The target is a histidine phosphatase family protein from Chloroflexota.

Target sequence: MLKVKIKKDIFEHMLEELYLIRHAAPDRSIKTPYNIHPGPPLTSDGRQEALQTAVWLQDRGIEHLFASPFERTRETADIIVDWLAMPFTYINTLREGAPGETMDQIRARMAGLFAQLDNGLLRRVVLISHGAPIRALLQHTTQDRIDLSTHNYDSGNNTPTSGVWHGIRDVTSWSWELAFHPVRELV

Starting minibinder: MKKLKFRGFPENLDPSNIKELDDFIESVFEDNPDLTEEEKEIIKKFILVFRNFLLSDVKENGVSPDEPKAKGMLDFFARFLKRLEE

Every structure and binding effect described here is a computed prediction, not a measurement.

## Step 1: Phe6Ile and Phe46His

The starting design is the first reference. Its loop residue Phe6 rests against target Pro87, while Phe46, on its second helix, meets target His64, Pro87 and Phe88. Introduce Phe6Ile and Phe46His, and the result is a large decline in predicted binding.

The variant cannot be placed reliably on the target. Losing both phenyl rings probably weakens the hydrophobic packing around target Pro87, although the two effects cannot be separated. The reference stands.

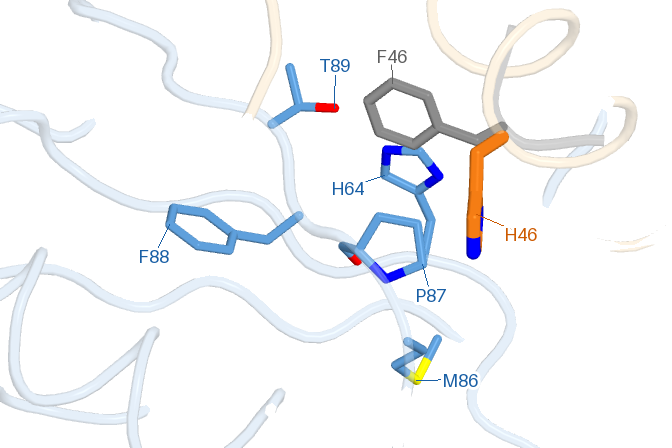
Phe46His laid onto the reference pose, with the old side chain in gray, the new one in orange, and target residues including His64, Pro87 and Phe88 in blue. In every panel, a dashed line is a polar contact in that particular model; the description keeps to bonds found in a majority of the models.

## Step 2: Arg7Lys and Lys59Ser

Binder loop residue Arg7 forms a salt bridge with target Asp82 and a main-chain hydrogen bond with target Phe88. Lys59, on the binder's second helix, has no lasting partner. After Arg7Lys and Lys59Ser, the binder shows a predicted gain in affinity over the reference.

Lys7 keeps the main-chain bond, touches target Val81 and pairs with target Asp78, while Ser59 hydrogen-bonds to target Gln116. Either the relocated salt bridge or the added polar contact could explain the gain. Both substitutions enter the new reference.

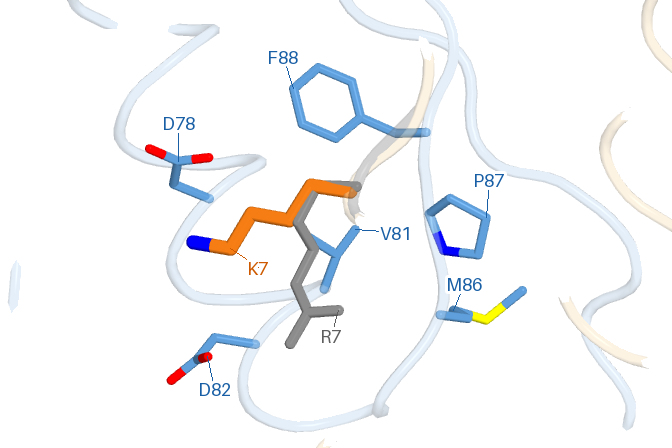
Arg7Lys beside target Asp78, Val81, Asp82 and Phe88.

## Step 3: Val58Leu

Val58, on the binder's second helix, lies against target Gln116 and Asn119. Under Val58Leu, computed affinity for the target holds roughly steady.

Leu58 makes no persistent contact, and the hydrogen bond to target Gln116 passes from binder Ser59 to binder Asp57. The valine's contacts may be worth little, or the rearrangement may offset their loss. The reference keeps valine.

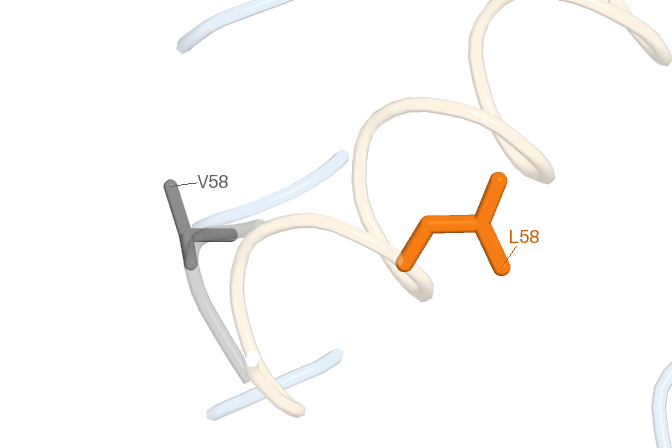
Val58Leu, with the reference binder laid onto the new pose.

## Step 4: Ile42Ala and Val58Leu

Ile42, also on the binder's second helix, only grazes target Ala85 and Pro87, and Val58 again starts against target Gln116 and Asn119. With Ile42Ala and Val58Leu in place, the binder is predicted to fall far short of the reference.

No dependable complex emerges. Because Val58Leu alone is about neutral, suspicion falls on Ile42Ala, by itself or in combination. Such light contact hardly explains so large a loss, so the isoleucine may also support the binder's own structure. Neither substitution is kept.

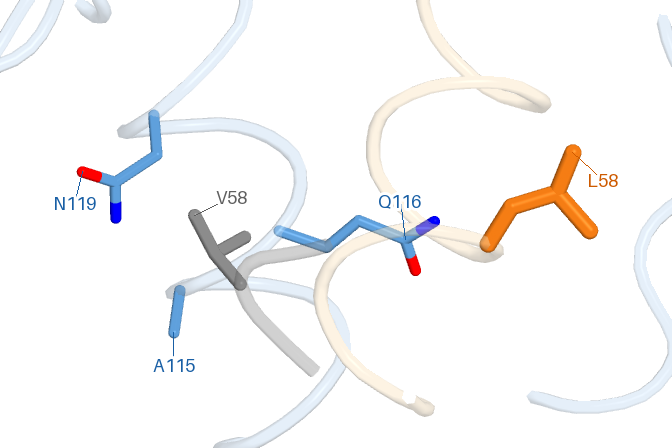
Val58Leu laid onto the reference pose, near target Ala115, Gln116 and Asn119.

## Step 5: Leu21Val and Val58Leu

Leu21 belongs to the binder's first helix and, unlike Val58, has no regular contact with the target. Once Leu21Val and Val58Leu are in the sequence, modelled affinity is lower.

Neither new residue engages the target, and the binder shifts. Its Lys45 pairs with target Glu63 and its Asp57 bonds to target Gln116, but its Asn52 leaves target Leu121. Binder Phe53 loses both its contact with target Ile91 and its backbone hydrogen bond to target Gln116. Comparison with step 3 suggests that shortening residue 21 alters internal packing, and through it the fit of the binding helix. The reference is unchanged.

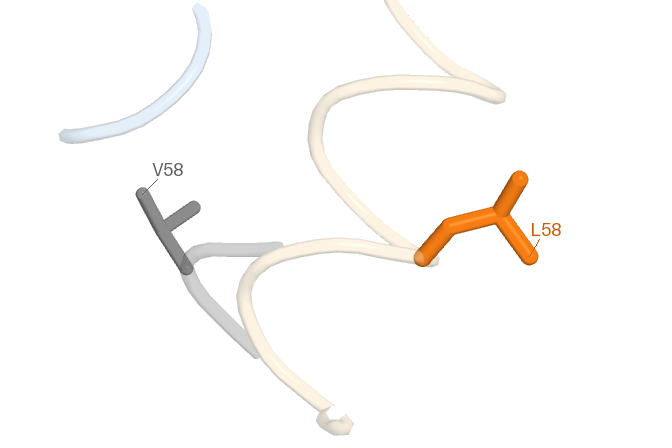
Val58Leu, with the reference binder superimposed on this variant's pose.

## Step 6: Lys7Asn and Asn52Tyr

Binder Lys7 contacts target Asp78, Val81 and Phe88, and Asn52, on the second helix, touches target Leu121. Adding Lys7Asn and Asn52Tyr to the binder is expected to make binding much weaker.

The bound arrangement becomes uncertain. Asparagine cannot supply the lysine's salt bridge, and tyrosine may be too bulky beside target Leu121. Either could be responsible, and both are discarded.

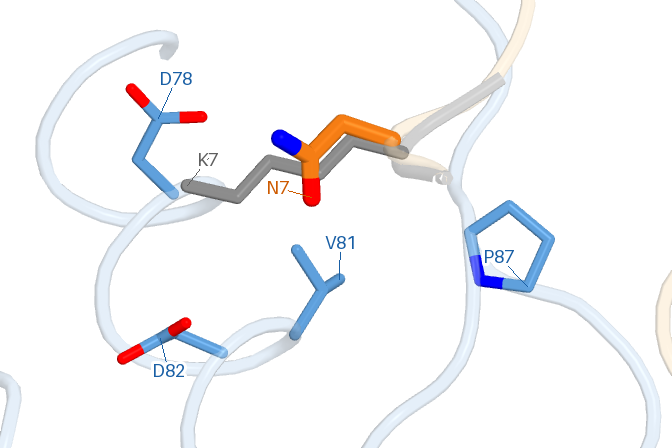
Lys7Asn laid onto the reference pose, with target Asp78, Val81, Asp82 and Pro87.

## Step 7: Ser56Phe and Gly62Thr

Binder Ser56 sits against target Gln116, which Gly62, in the loop after the binder's second helix, just brushes. Introduce Ser56Phe and Gly62Thr, and predicted binding declines steeply.

There is no trustworthy complex to inspect. A phenyl ring may crowd target Gln116, or the branched threonine may resist a loop conformation that glycine allows. The reference retains both small residues.

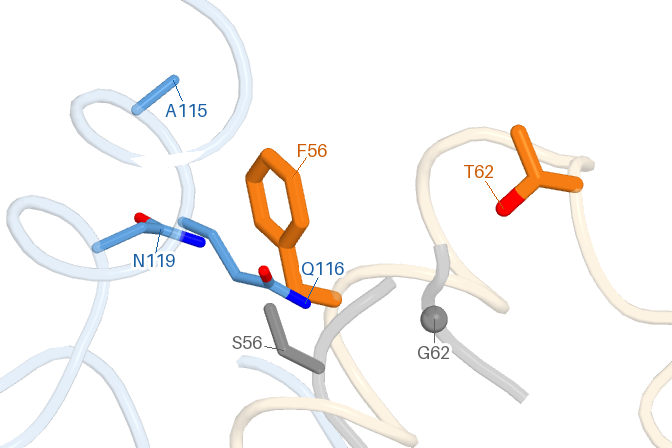
Ser56Phe and Gly62Thr near target Ala115, Gln116 and Asn119.

## Step 8: Val49Leu and Val58Tyr

On the binder's second helix, Val49 nestles against target His64 and Leu122, and Val58 against target Gln116 and Asn119. After Val49Leu and Val58Tyr, the binder shows a large loss in computed affinity relative to the reference.

The variant finds no convincing seat on the target. Both side chains grow, which makes crowding plausible, but the pairing does not reveal where it would arise. Both valines stay.

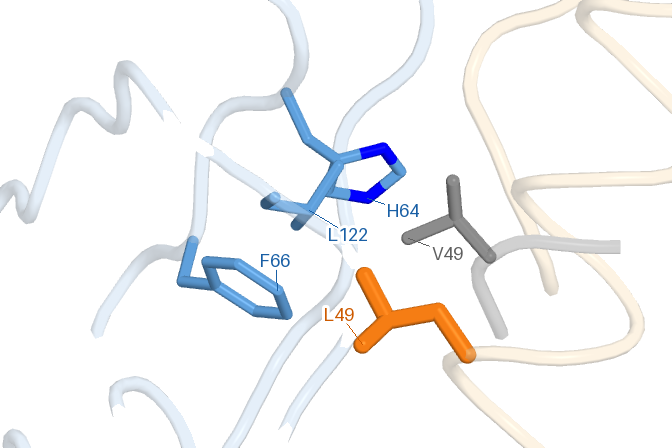
Val49Leu with target His64, Phe66 and Leu122.

## Step 9: Phe50Asn

Phe50, on the binder's second helix, leans on target loop residue Thr89. Under Phe50Asn, predicted affinity for the target goes up.

Asn50 now hydrogen-bonds to that threonine, and binder Glu11 gains a hydrogen bond to target His37. A lone substitution can take the credit here. The likely reason is that a compact amide satisfies a polar partner that the phenyl ring can only cover. This variant becomes the reference.

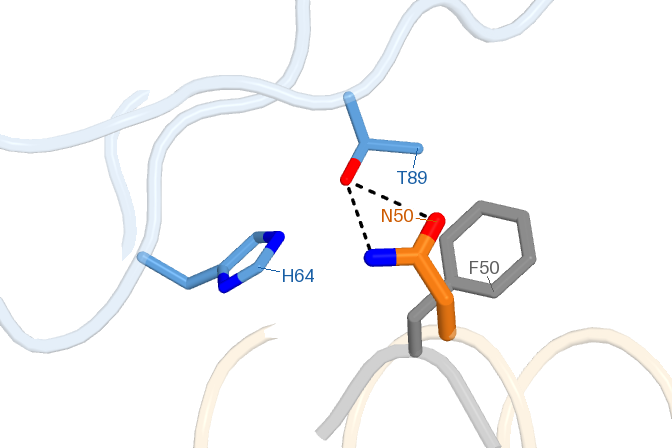
Phe50Asn beside target His64 and Thr89.

## Step 10: Phe46Gln and Phe53Ser

Binder Phe46 now covers target His64, Pro87, Phe88 and Thr89. Binder Phe53 lies among target Phe66, Ile91, Leu113, Gln116 and Leu117, with a backbone hydrogen bond to the glutamine. With Phe46Gln and Phe53Ser in place, the binder is predicted to underperform the reference by a wide margin.

No clear binding mode remains. Unlike the ring replaced in step 9, these rings occupy broad, largely nonpolar patches, which smaller polar side chains probably cannot fill. Neither substitution is carried forward.

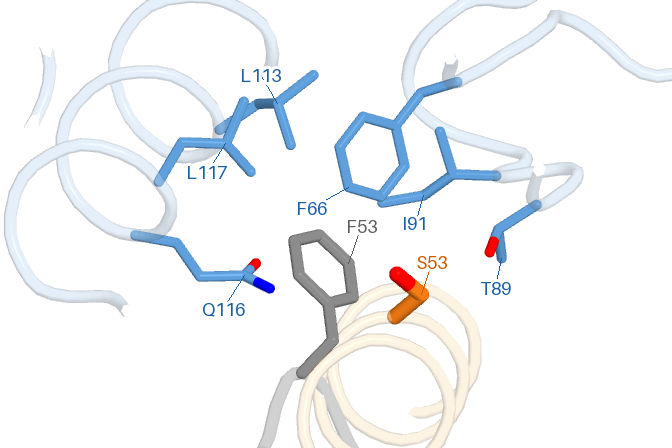
Phe53Ser among target Phe66, Ile91, Leu113, Gln116 and Leu117.

## Step 11: Phe46Met and Val58Ser

Binder Phe46 starts on the same patch around target Pro87, while Val58 touches target Ala115 and Gln116 in the current reference. Once Phe46Met and Val58Ser are in the sequence, expected affinity is far lower.

Met46 reaches only target Pro87, Ser58 has no stable partner, and the binder moves. Its Lys45 picks up target Glu63 and Leu122, and its Val49 meets target Phe66. Meanwhile its Phe6 leaves target Pro87 and its Glu11 leaves target His37 and Pro69. A flexible hydrophobic chain seems a poor replacement for the flat ring, although Val58Ser may share the blame. The reference stands.

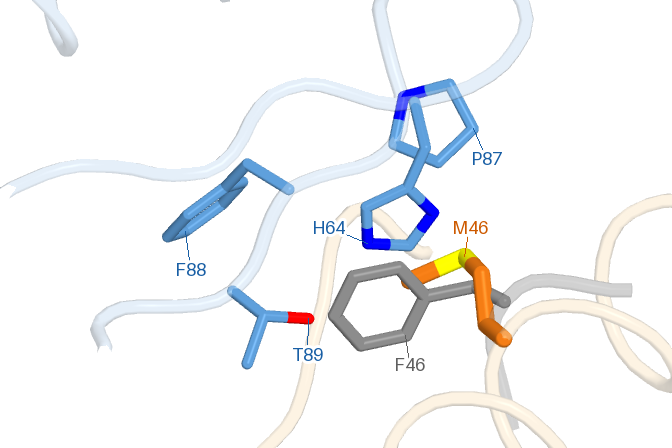
Phe46Met with target His64, Pro87, Phe88 and Thr89.

## Step 12: Asn52Leu

Binder Asn52 rests on target Leu121. Adding Asn52Leu to the binder leaves modelled binding about the same.

Leu52 touches the same target leucine, and binder Ile42 settles against target Pro87. A more hydrophobic side chain brings no evident benefit, perhaps because this contact stays partly exposed to water. The reference keeps asparagine.

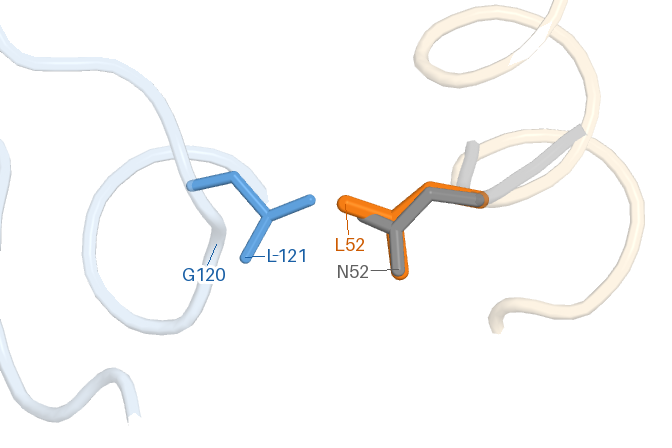
Asn52Leu next to target Gly120 and Leu121.

## Step 13: Phe6Met and Glu11Asn

In the binder's N-terminal loop, Phe6 contacts target Pro87, while Glu11 hydrogen-bonds to target His37 and touches target Pro69 and Tyr90. Introduce Phe6Met and Glu11Asn, and there is no appreciable shift in predicted binding.

The pose moves nonetheless. Met6 disengages, and Asn11 stays on target Tyr90 while bonding to the backbone of target Phe88. Binder Phe9 takes up target Pro87, and binder Lys45 reaches target Glu63 and Leu122. In exchange, binder Lys7 loses its salt bridge, by now made with target Asp82, and its main-chain bond to target Phe88, a residue that binder Phe46 also releases. Gains and losses apparently cancel, and the reference is retained.

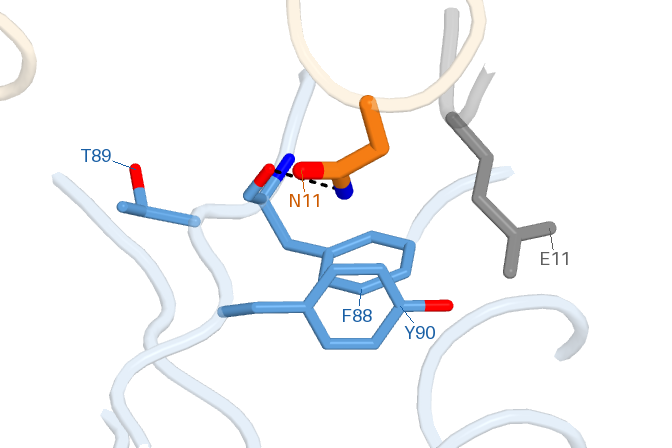
Glu11Asn near target Phe88, Thr89 and Tyr90, with the reference binder laid onto the new pose.

## Step 14: Lys7His and Glu11Pro

Binder Lys7 touches target Val81, pairs with target Asp82 and bonds to the main chain of target Phe88. Binder Glu11 contacts target His37, Pro69 and Tyr90. After Lys7His and Glu11Pro, the binder shows a computed gain in affinity over the reference.

His7 preserves the main-chain bond, hydrogen-bonds to target Asp78 and lies along target Asp78, Val81 and Asp82. Pro11 keeps only target Tyr90. Binder Ile42 closes on target Pro87, and binder Ser56 gains a hydrogen bond to target Gln116 as the backbone of binder Phe53 loses its own. The histidine may fit the target helix well enough to outweigh the lost salt bridge, and proline may stiffen the loop, but neither effect is isolated. Both substitutions join the reference.

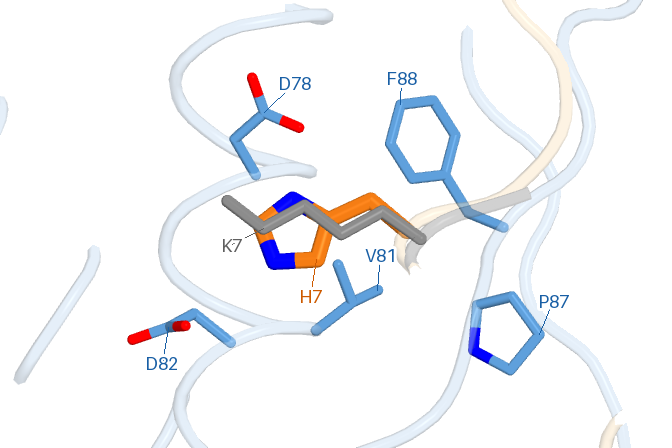
Lys7His beside target Asp78, Val81, Asp82 and Phe88.

## Step 15: Asn50Tyr and Phe53Thr

Binder Asn50 hydrogen-bonds to target Thr89, and binder Phe53 sits among target Phe66, Ile91, Gln116 and Leu117. Under Asn50Tyr and Phe53Thr, predicted affinity for the target goes down sharply.

The complex cannot be modelled with confidence. Tyrosine returns a large ring to a position where asparagine outperforms phenylalanine, and threonine is probably too small for the hydrophobic patch. Both may contribute, and neither is kept.

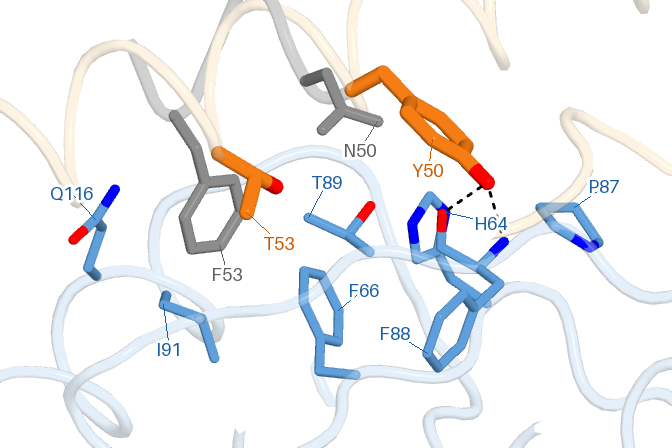
Phe53Thr and Asn50Tyr with target His64, Phe66, Thr89, Ile91 and Gln116.

## The resulting design

The best design is the reference from step 14. It differs from the start by Arg7His, Glu11Pro, Phe50Asn and Lys59Ser, and is predicted to bind far better, through a confidently modelled interface.

Final sequence: MKKLKFHGFPPNLDPSNIKELDDFIESVFEDNPDLTEEEKEIIKKFILVNRNFLLSDVSENGVSPDEPKAKGMLDFFARFLKRLEE

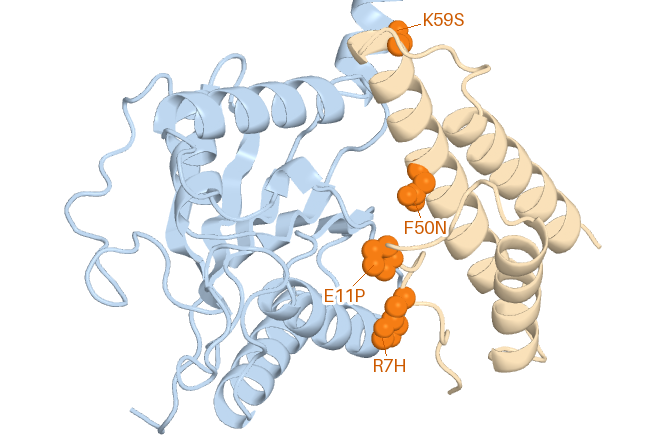
The whole final complex, with the target in pale blue, the binder in pale orange and the side chains that differ from the start as orange spheres.

The predictions favor a binder helix with two aromatic anchors: Phe46 over target His64 and Pro87 to Thr89, and Phe53 among target Phe66, Ile91, Gln116 and Leu117. Aliphatic binder residues accompany them, with Ile42 at target Pro87 and Val49 at target His64 and Leu122. Small hydrogen-bonding side chains suit the polar spots, where binder Asn50 meets target Thr89 and binder Ser56 meets target Gln116. Binder Ser59 is retained but is not among the main final contacts.

In the binder's loop, the favored combination is His7, against the target's acidic helix and bonded to the main chain of target Phe88, with Pro11 on target Tyr90. Binder Lys3 adds a salt bridge to target Asp82, and binder Phe6 covers target Pro87, though it appears replaceable.

The predictions argue against replacing the aromatic anchors, shortening binder Ile42 or Leu21, or adding bulk at binder positions 49, 50 and 56. These cautions rest mostly on paired substitutions, so they are less certain than the preference for asparagine over phenylalanine at position 50.